# Mutating a helical minibinder against a Bacteroides IS66 family transposase

Target, a Bacteroides IS66 family transposase or possibly one domain of it: MIHIRRKFVKSLEENCFVFLWFIDEIGKLFAIEHDCKRAGYDAVQVRAERLQRSKPIIVELGTSVRGANIKG

Starting binder, 83 residues: DSEDSAKIKIIRILLKIFLRSLRRLLKIWVEDEEESEEEESEEEEEEEEEIIALLRSLIRSIEKAIAKTMRQLEEQEEEEFAD

The two are predicted to dock like this:
Amino acid sequence: MIHIRRKFVKSLEENCFVFLWFIDEIGKLFAIEHDCKRAGYDAVQVRAERLQRSKPIIVELGTSVRGANIKG
Amino acid sequence: DSEDSAKIKIIRILLKIFLRSLRRLLKIWVEDEEESEEEESEEEEEEEEEIIALLRSLIRSIEKAIAKTMRQLEEQEEEEFAD
Repeated sequence: MIHIRRKFVKSLEENCFVFLWFIDEIGKLFAIEHDCKRAGYDAVQVRAERLQRSKPIIVELGTSVRGANIKG
Repeated sequence: DSEDSAKIKIIRILLKIFLRSLRRLLKIWVEDEEESEEEESEEEEEEEEEIIALLRSLIRSIEKAIAKTMRQLEEQEEEEFAD
């Protein structure tokens, strides 16, 4: 095991839609947090944004992880 | 055979990266809840605890996936050396 960077790129190409989707969805979660801080939202407003925007993303990620079993 | 092992190792690395990111988010959400003065009703507290619990459940699901990949790697290595 010397340089796995090239093997990493190849494996990503074979599974790229799933991993790119995960990266994008996680990025949205942090973007929502950033938007709330820049908007100066108080605790009530931040909570509302998390319930409306972040909760569906977490549910979707959870469903995908549980449905996409790694088979051996 | 070694192709499958390499794929599993890369999947594990990606899952660990996702895990680290989600644990950071969980810390933010928990710390915000602890820092808030009590301005929420009991129902609002329950809703916030629900989304935190959902995030913890997602984190646990990823932890289980990582553990499964480690078991699969150990099984493949044992089988390969037998031949």

The site is largely helical, with a hydrophobic surface (target F19, F22, I23, I26, L29, F30, I58, L61 and V65) and charged residues (target E33, R47, R50, K55 and R66). The binder meets it with two helices. All structures and binding effects here are computational estimates that experiments have yet to confirm.

Each candidate is made from the working design, the best so far, and compared with it. Mutations always refer to the binder and are discarded unless stated otherwise.

## L55F and L58F

In helix 2, binder L55 grazes target I58, while binder L58 packs against target I58 and L61. Changing both to phenylalanine is strongly disfavored by the calculation. No reliable binding pose emerges. The rigid rings may be too bulky here, although either mutation could be responsible.

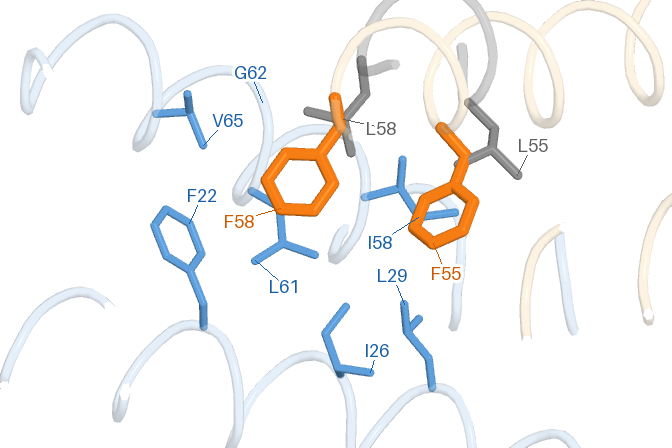
L55F and L58F near target I58 and L61, with old side chains gray, new ones orange and target residues blue. Dashes in these pictures mark polar contacts in a single prediction; a bond that most other predictions lack is treated as absent in the text.

## R24F, W29R, I62F and K68S

Binder W29 hydrogen-bonds to target E33 and lies against target R50 and S54. Binder I62 contacts target V65, while binder R24 and K68 only brush target F30 and N69, respectively. Predicted binding is much weaker with these four mutations.

Binder F24 packs on target F30, binder F62 adds target F22, and binder S68 has no stable partner. The new R29 forms a salt bridge with target E33 but sits beside positively charged target R50, so repulsion may contribute.

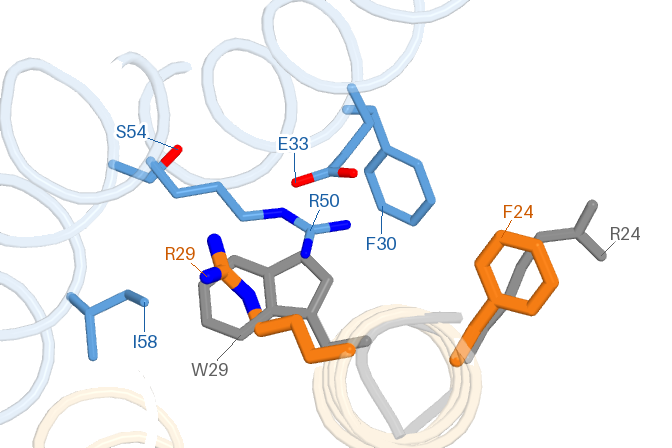
W29R and R24F with target F30, E33, R50 and S54.

## W29H and L54E

These mutations replace binder W29, beside target E33, R50 and S54, and binder L54, which rests on target K55. The candidate is level with the working design by the score. Histidine keeps the target E33 hydrogen bond and R50 contact, suggesting that a smaller ring can serve. Binder E54 shifts to target V59, and binder E48 gains a salt bridge with target R50.

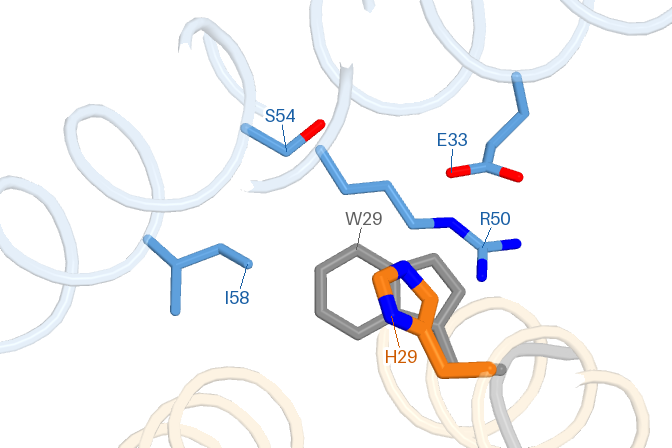
W29H with target E33, R50 and S54.

## E3Y and L14M

In helix 1, binder E3 has no stable target contact, and binder L14 packs against target F19. The pair of mutations is predicted to be harmless, with no clear benefit. Tyrosine finds no partner. The flexible methionine reaches target I23 as well as F19, though this brings no net gain here.

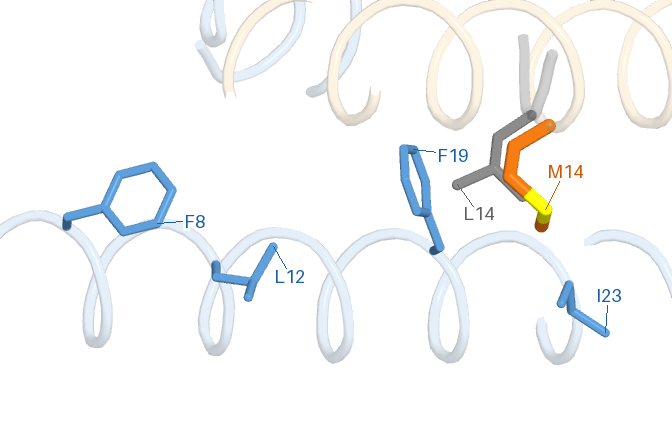
L14M with target F19 and I23.

## W29K and E47Q

Lysine replaces binder W29 next to target E33, R50 and S54, and glutamine replaces binder E47, which touches target L51. The combination is predicted to diminish binding sharply, and the complex cannot be modelled with confidence. As with W29R, a positive charge near target R50 is a plausible cause, but E47Q may share responsibility.

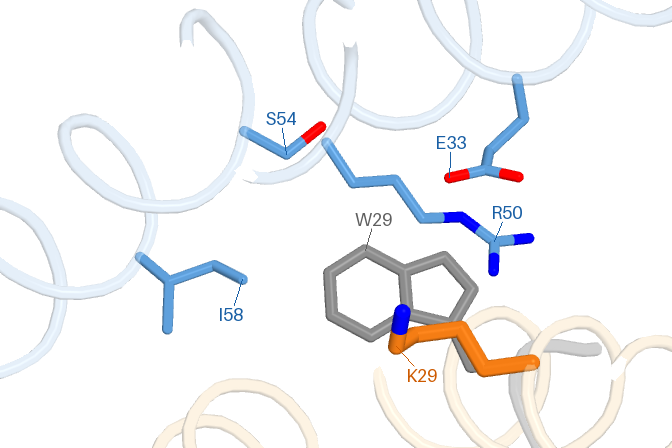
W29K with target E33, R50 and S54.

## K7F and S36A

Neither binder K7, in helix 1, nor binder S36, in the loop, holds a lasting contact with the target. Predicted binding is essentially unchanged by these mutations. The replacements also make no stable contact, which probably explains the tolerance.

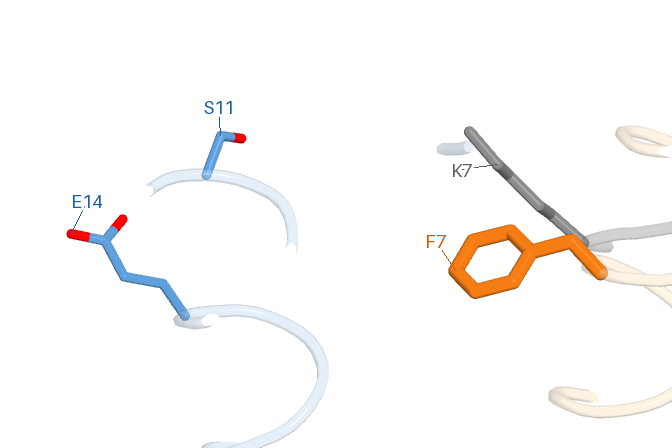
K7F with target S11 and E14.

## I13V, L15V, E47R and L58F

Binder I13 and L15 lack stable target contacts, whereas binder E47 touches target L51 and binder L58 meets target I58 and L61. This candidate is far inferior by the score and yields no dependable pose. The recurrence of L58F suggests crowding, though the charge reversal and the lower helix propensity of valine could also matter.

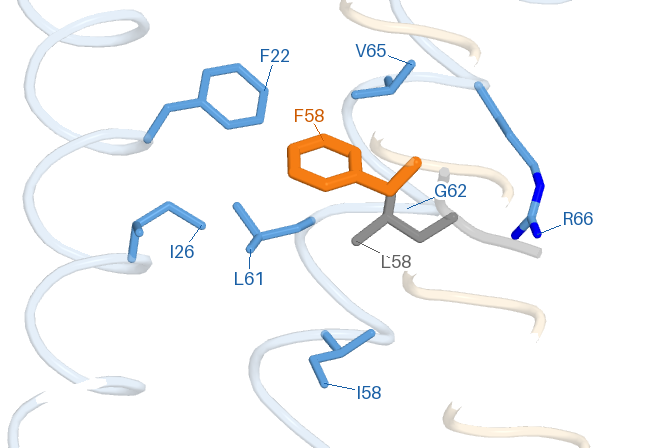
L58F with target I58, L61 and G62.

## R24K and I28L

Binder R24 lightly touches target F30, and binder I28 skims target F30, E33 and R50. The calculation has no preference between the original pair and these conservative replacements. Binder K24 remains peripheral, and binder L28 settles against target E33. Preserving charge and hydrophobicity appears sufficient at this edge.

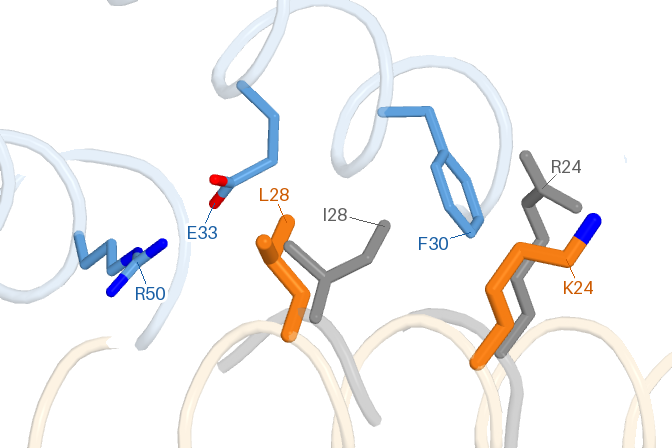
I28L and R24K with target F30, E33 and R50.

## D32S and I62F

Binder D32 forms a salt bridge with target R50 but lies near the like charge of target E33, and binder I62 contacts target V65. Together the mutations are predicted to be neutral.

Serine hydrogen-bonds to target R50, perhaps trading attraction for relief from repulsion. Phenylalanine adds target F22, while binder L22 loses target I26. Its tolerance here suggests that I62F alone does not explain the earlier large loss.

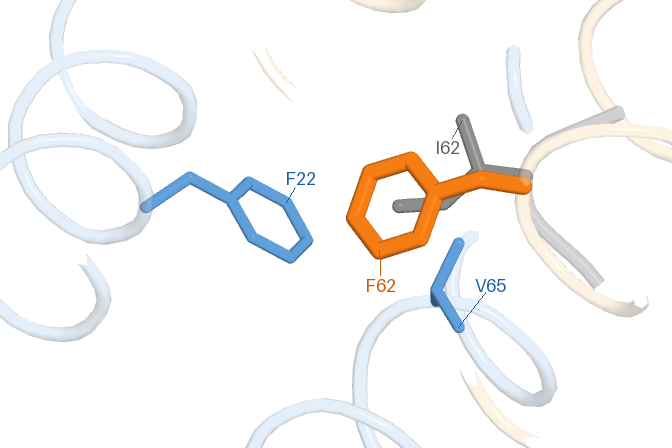
I62F with target F22 and V65.

## L14M and E45R

Binder L14 lies against target F19, while binder E45, in helix 2, has no regular partner on the target. These mutations are predicted to boost binding, and both enter the working design.

Methionine again spans target F19 and I23, and arginine makes no stable contact. Since L14M gave no gain alongside E3Y, its packing cannot simply take the credit. E45R might ease repulsion within a glutamate-rich stretch of the binder, but the contacts leave this unresolved.

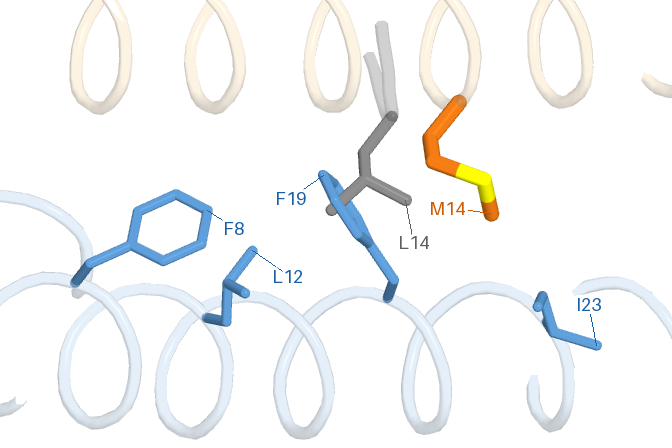
L14M with target F19 and I23.

## F18V and L25H

Binder F18 covers target F19, F22, I23 and I26, and binder L25 packs against target L29, F30 and E33. Mutating both is predicted to be very harmful.

Valine loses target I23, while histidine keeps the partners of leucine. Binder I11, M14 and L58 also lose target F19, I23 and I58, respectively. A smaller side chain and a more polar one may together loosen the hydrophobic interface.

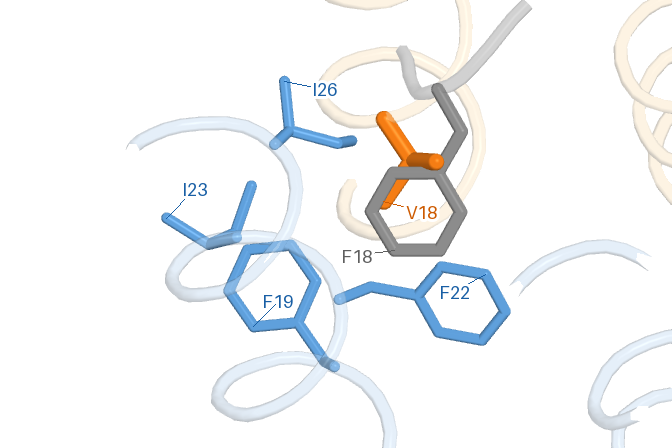
F18V with target F19, F22, I23 and I26.

## F18S, E44W, L54V and L58W

Binder F18 occupies the patch around target F19, and binder E44 now forms a salt bridge with target R47. Binder L54 contacts target K55, and binder L58 contacts target I58 and L61. The calculation heavily disfavors the candidate and gives no trustworthy pose. Serine likely strips away hydrophobic packing, and tryptophan may overfill position 58, but the effects cannot be separated.

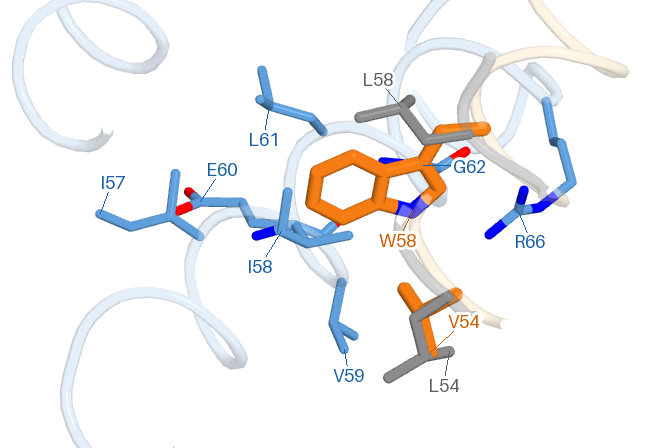
L58W and L54V overlaid on the working design's pose, with target I58, V59 and L61.

## F18I, S36A, E44A and T69N

Binder F18 packs against target F19, F22, I23 and I26, and binder E44 pairs with target R47. Binder S36 and T69 have no stable target partners. Predicted binding is stronger, and all four mutations are carried forward.

Isoleucine retains target F19, F22 and I26, while alanine 44 touches target R47 without the salt bridge. Binder A36 and N69 stay uninvolved, binder K7 gains target F8, and binder M14 loses target I23. Isoleucine may fit the patch well, but valine touched the same residues, so the contacts do not explain the gain.

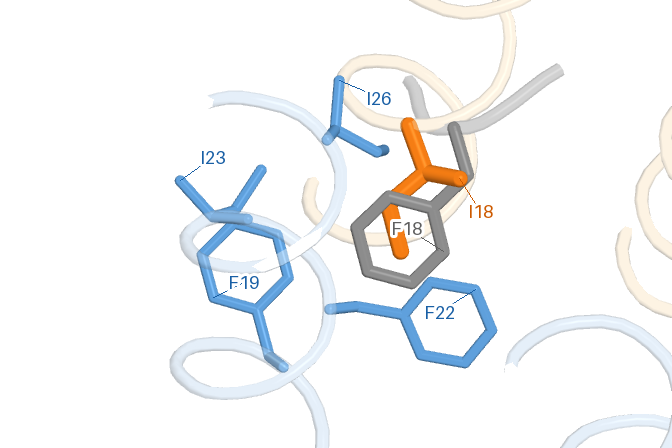
F18I with target F19, F22, I23 and I26.

## I28F, E40N, E50S and L54M

Binder E40 and E50 form salt bridges with target R47 and K55, respectively. Binder L54 also touches target K55, and binder I28 grazes target F30, E33 and R50. The mutated design is markedly inferior by the score.

Binder N40 keeps a hydrogen bond to target R47, binder S50 disengages, binder M54 moves to target V59, and binder F28 meets target F30. Losing the original salt bridges may outweigh a new one between binder E48 and target R50.

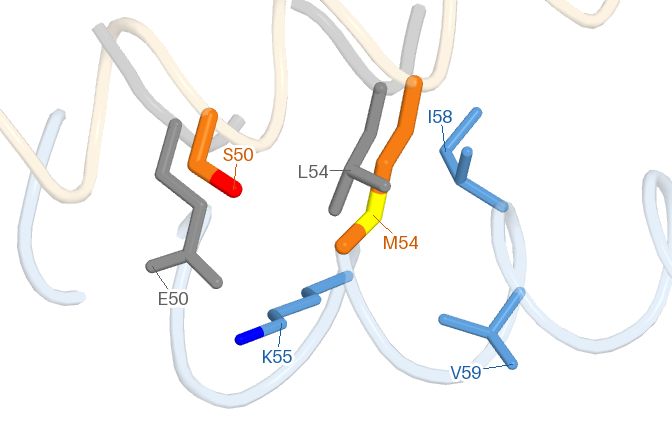
L54M and E50S with target K55, I58 and V59.

## R24Q, L25K, E50A and I51L

Binder R24 now packs on target F30, and binder L25 on target L29, F30 and E33. Binder E50 pairs with target K55, and binder I51 contacts target R50, L51 and K55. Predicted binding is far weaker after these mutations.

Binder Q24 and A50 lose their partners, while binder L51 preserves those of isoleucine. Binder K25 places a charged side chain against target L29 and F30. That mismatch and the missing salt bridge are both plausible causes.

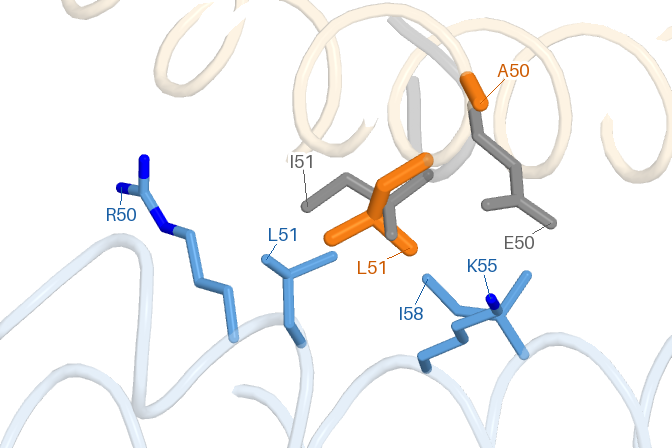
I51L and E50A with target R50, L51 and K55.

## I18Y and S61I

Binder I18 contacts target F19, F22 and I26, and binder S61 now rests against target V65. Enlarging both is disfavored by the calculation.

Tyrosine adds target I23 and a hydrogen bond to the target F19 backbone, while isoleucine 61 contacts target V65 and R66. However, binder I62 loses target V65, and binder K7 loses its hydrogen bond to target S11. The extra bulk may displace neighboring contacts.

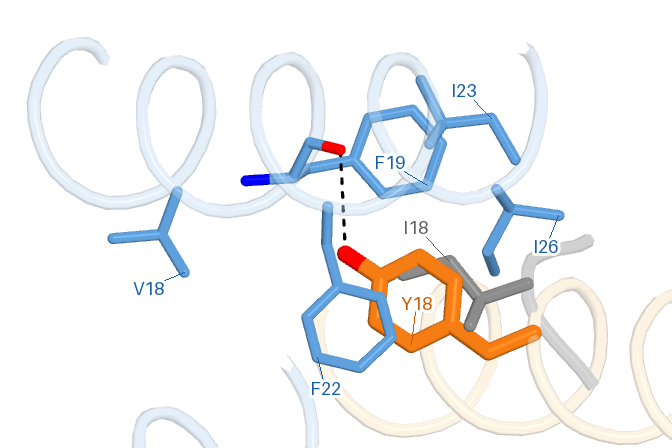
I18Y with target F19, F22, I23 and I26.

## W29H and L54E in the updated working design

Binder W29 still engages target E33, R50 and S54, and binder L54 still touches target K55. Predicted binding again stays about the same.

This time histidine keeps only target R50. Binder E54 contacts target V59 and forms a salt bridge with target R66, while binder E33 and E48 pair with target R47 and R50, respectively. These gains may offset losses, including the contact between binder I18 and target I26.

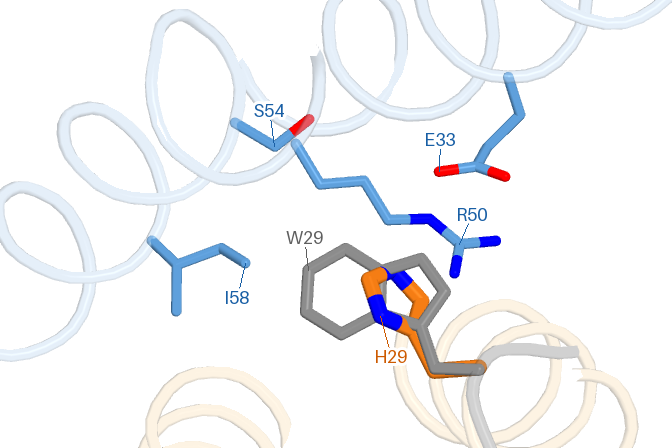
W29H with target E33, R50 and S54.

## K7F, S21L, W29Y and L58T

Binder K7 now touches target F8 and hydrogen-bonds to target S11, and binder S21 contacts target I26. Binder W29 engages target E33, R50 and S54, and binder L58 meets target I58 and L61. The set is predicted to be neither helpful nor harmful.

Binder F7 packs against target F8, S11 and L12, and binder L21 keeps target I26. Binder Y29 contacts target R50 and I58, and binder T58 contacts target L61 and G62. Position 29 thus appears to accept another ring, and position 58 a smaller side chain.

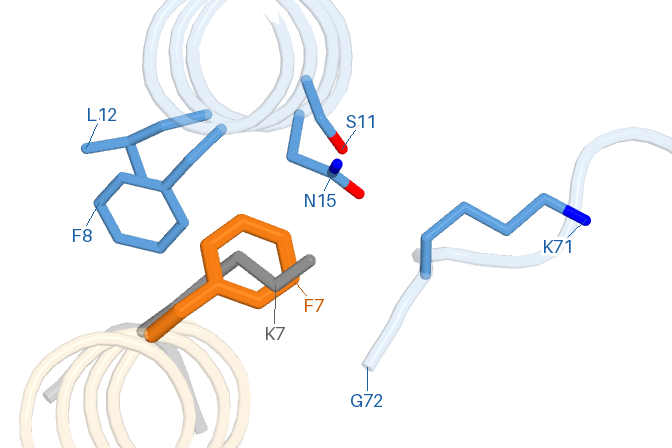
K7F with target F8, S11 and L12.

## The final design

The best design carries L14M, F18I, S36A, E44A, E45R and T69N. It is superior to the start by the score, and its interface is modelled with confidence.

Final binder: DSEDSAKIKIIRIMLKIILRSLRRLLKIWVEDEEEAEEEESEEAREEEEEIIALLRSLIRSIEKAIAKNMRQLEEQEEEEFAD

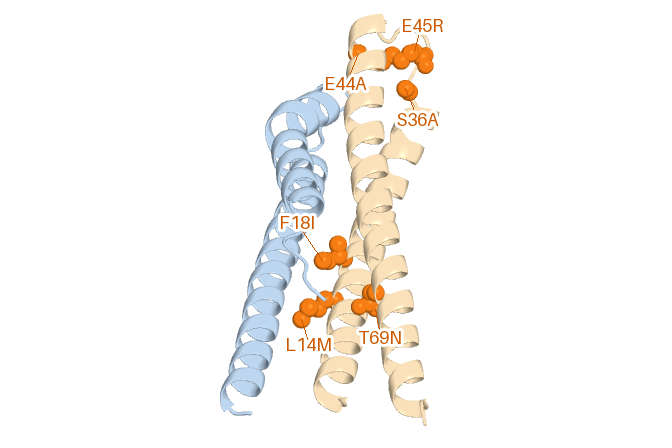
The final complex, with the target pale blue, the binder pale orange and side chains that differ from the start as orange spheres.

## What the predictions favor

Because mutations were tested in groups, these preferences are inferences. The predictions favor hydrophobic side chains along helix 1: methionine or leucine at binder position 14 against target F19, isoleucine or phenylalanine at 18 against target F19, F22 and I26, and leucine at 25 against target L29 and F30. Candidates with valine, serine or tyrosine at 18, or histidine or lysine at 25, are all disfavored.

Binder position 29, beside target E33 and R50, accepts tryptophan, histidine or tyrosine, whereas lysine and arginine appear best avoided. Position 58, against target L61, suits leucine and tolerates threonine, but every candidate with a large aromatic there lacks a reliable pose. Position 62 accepts isoleucine or phenylalanine against target V65.

At the charged edge, the predictions favor keeping binder E50 opposite target K55 and, less certainly, binder E40 opposite target R47. Overall, they point to a closely fitted hydrophobic core bordered by acidic residues, without extra bulk at binder position 58 or positive charge at position 29.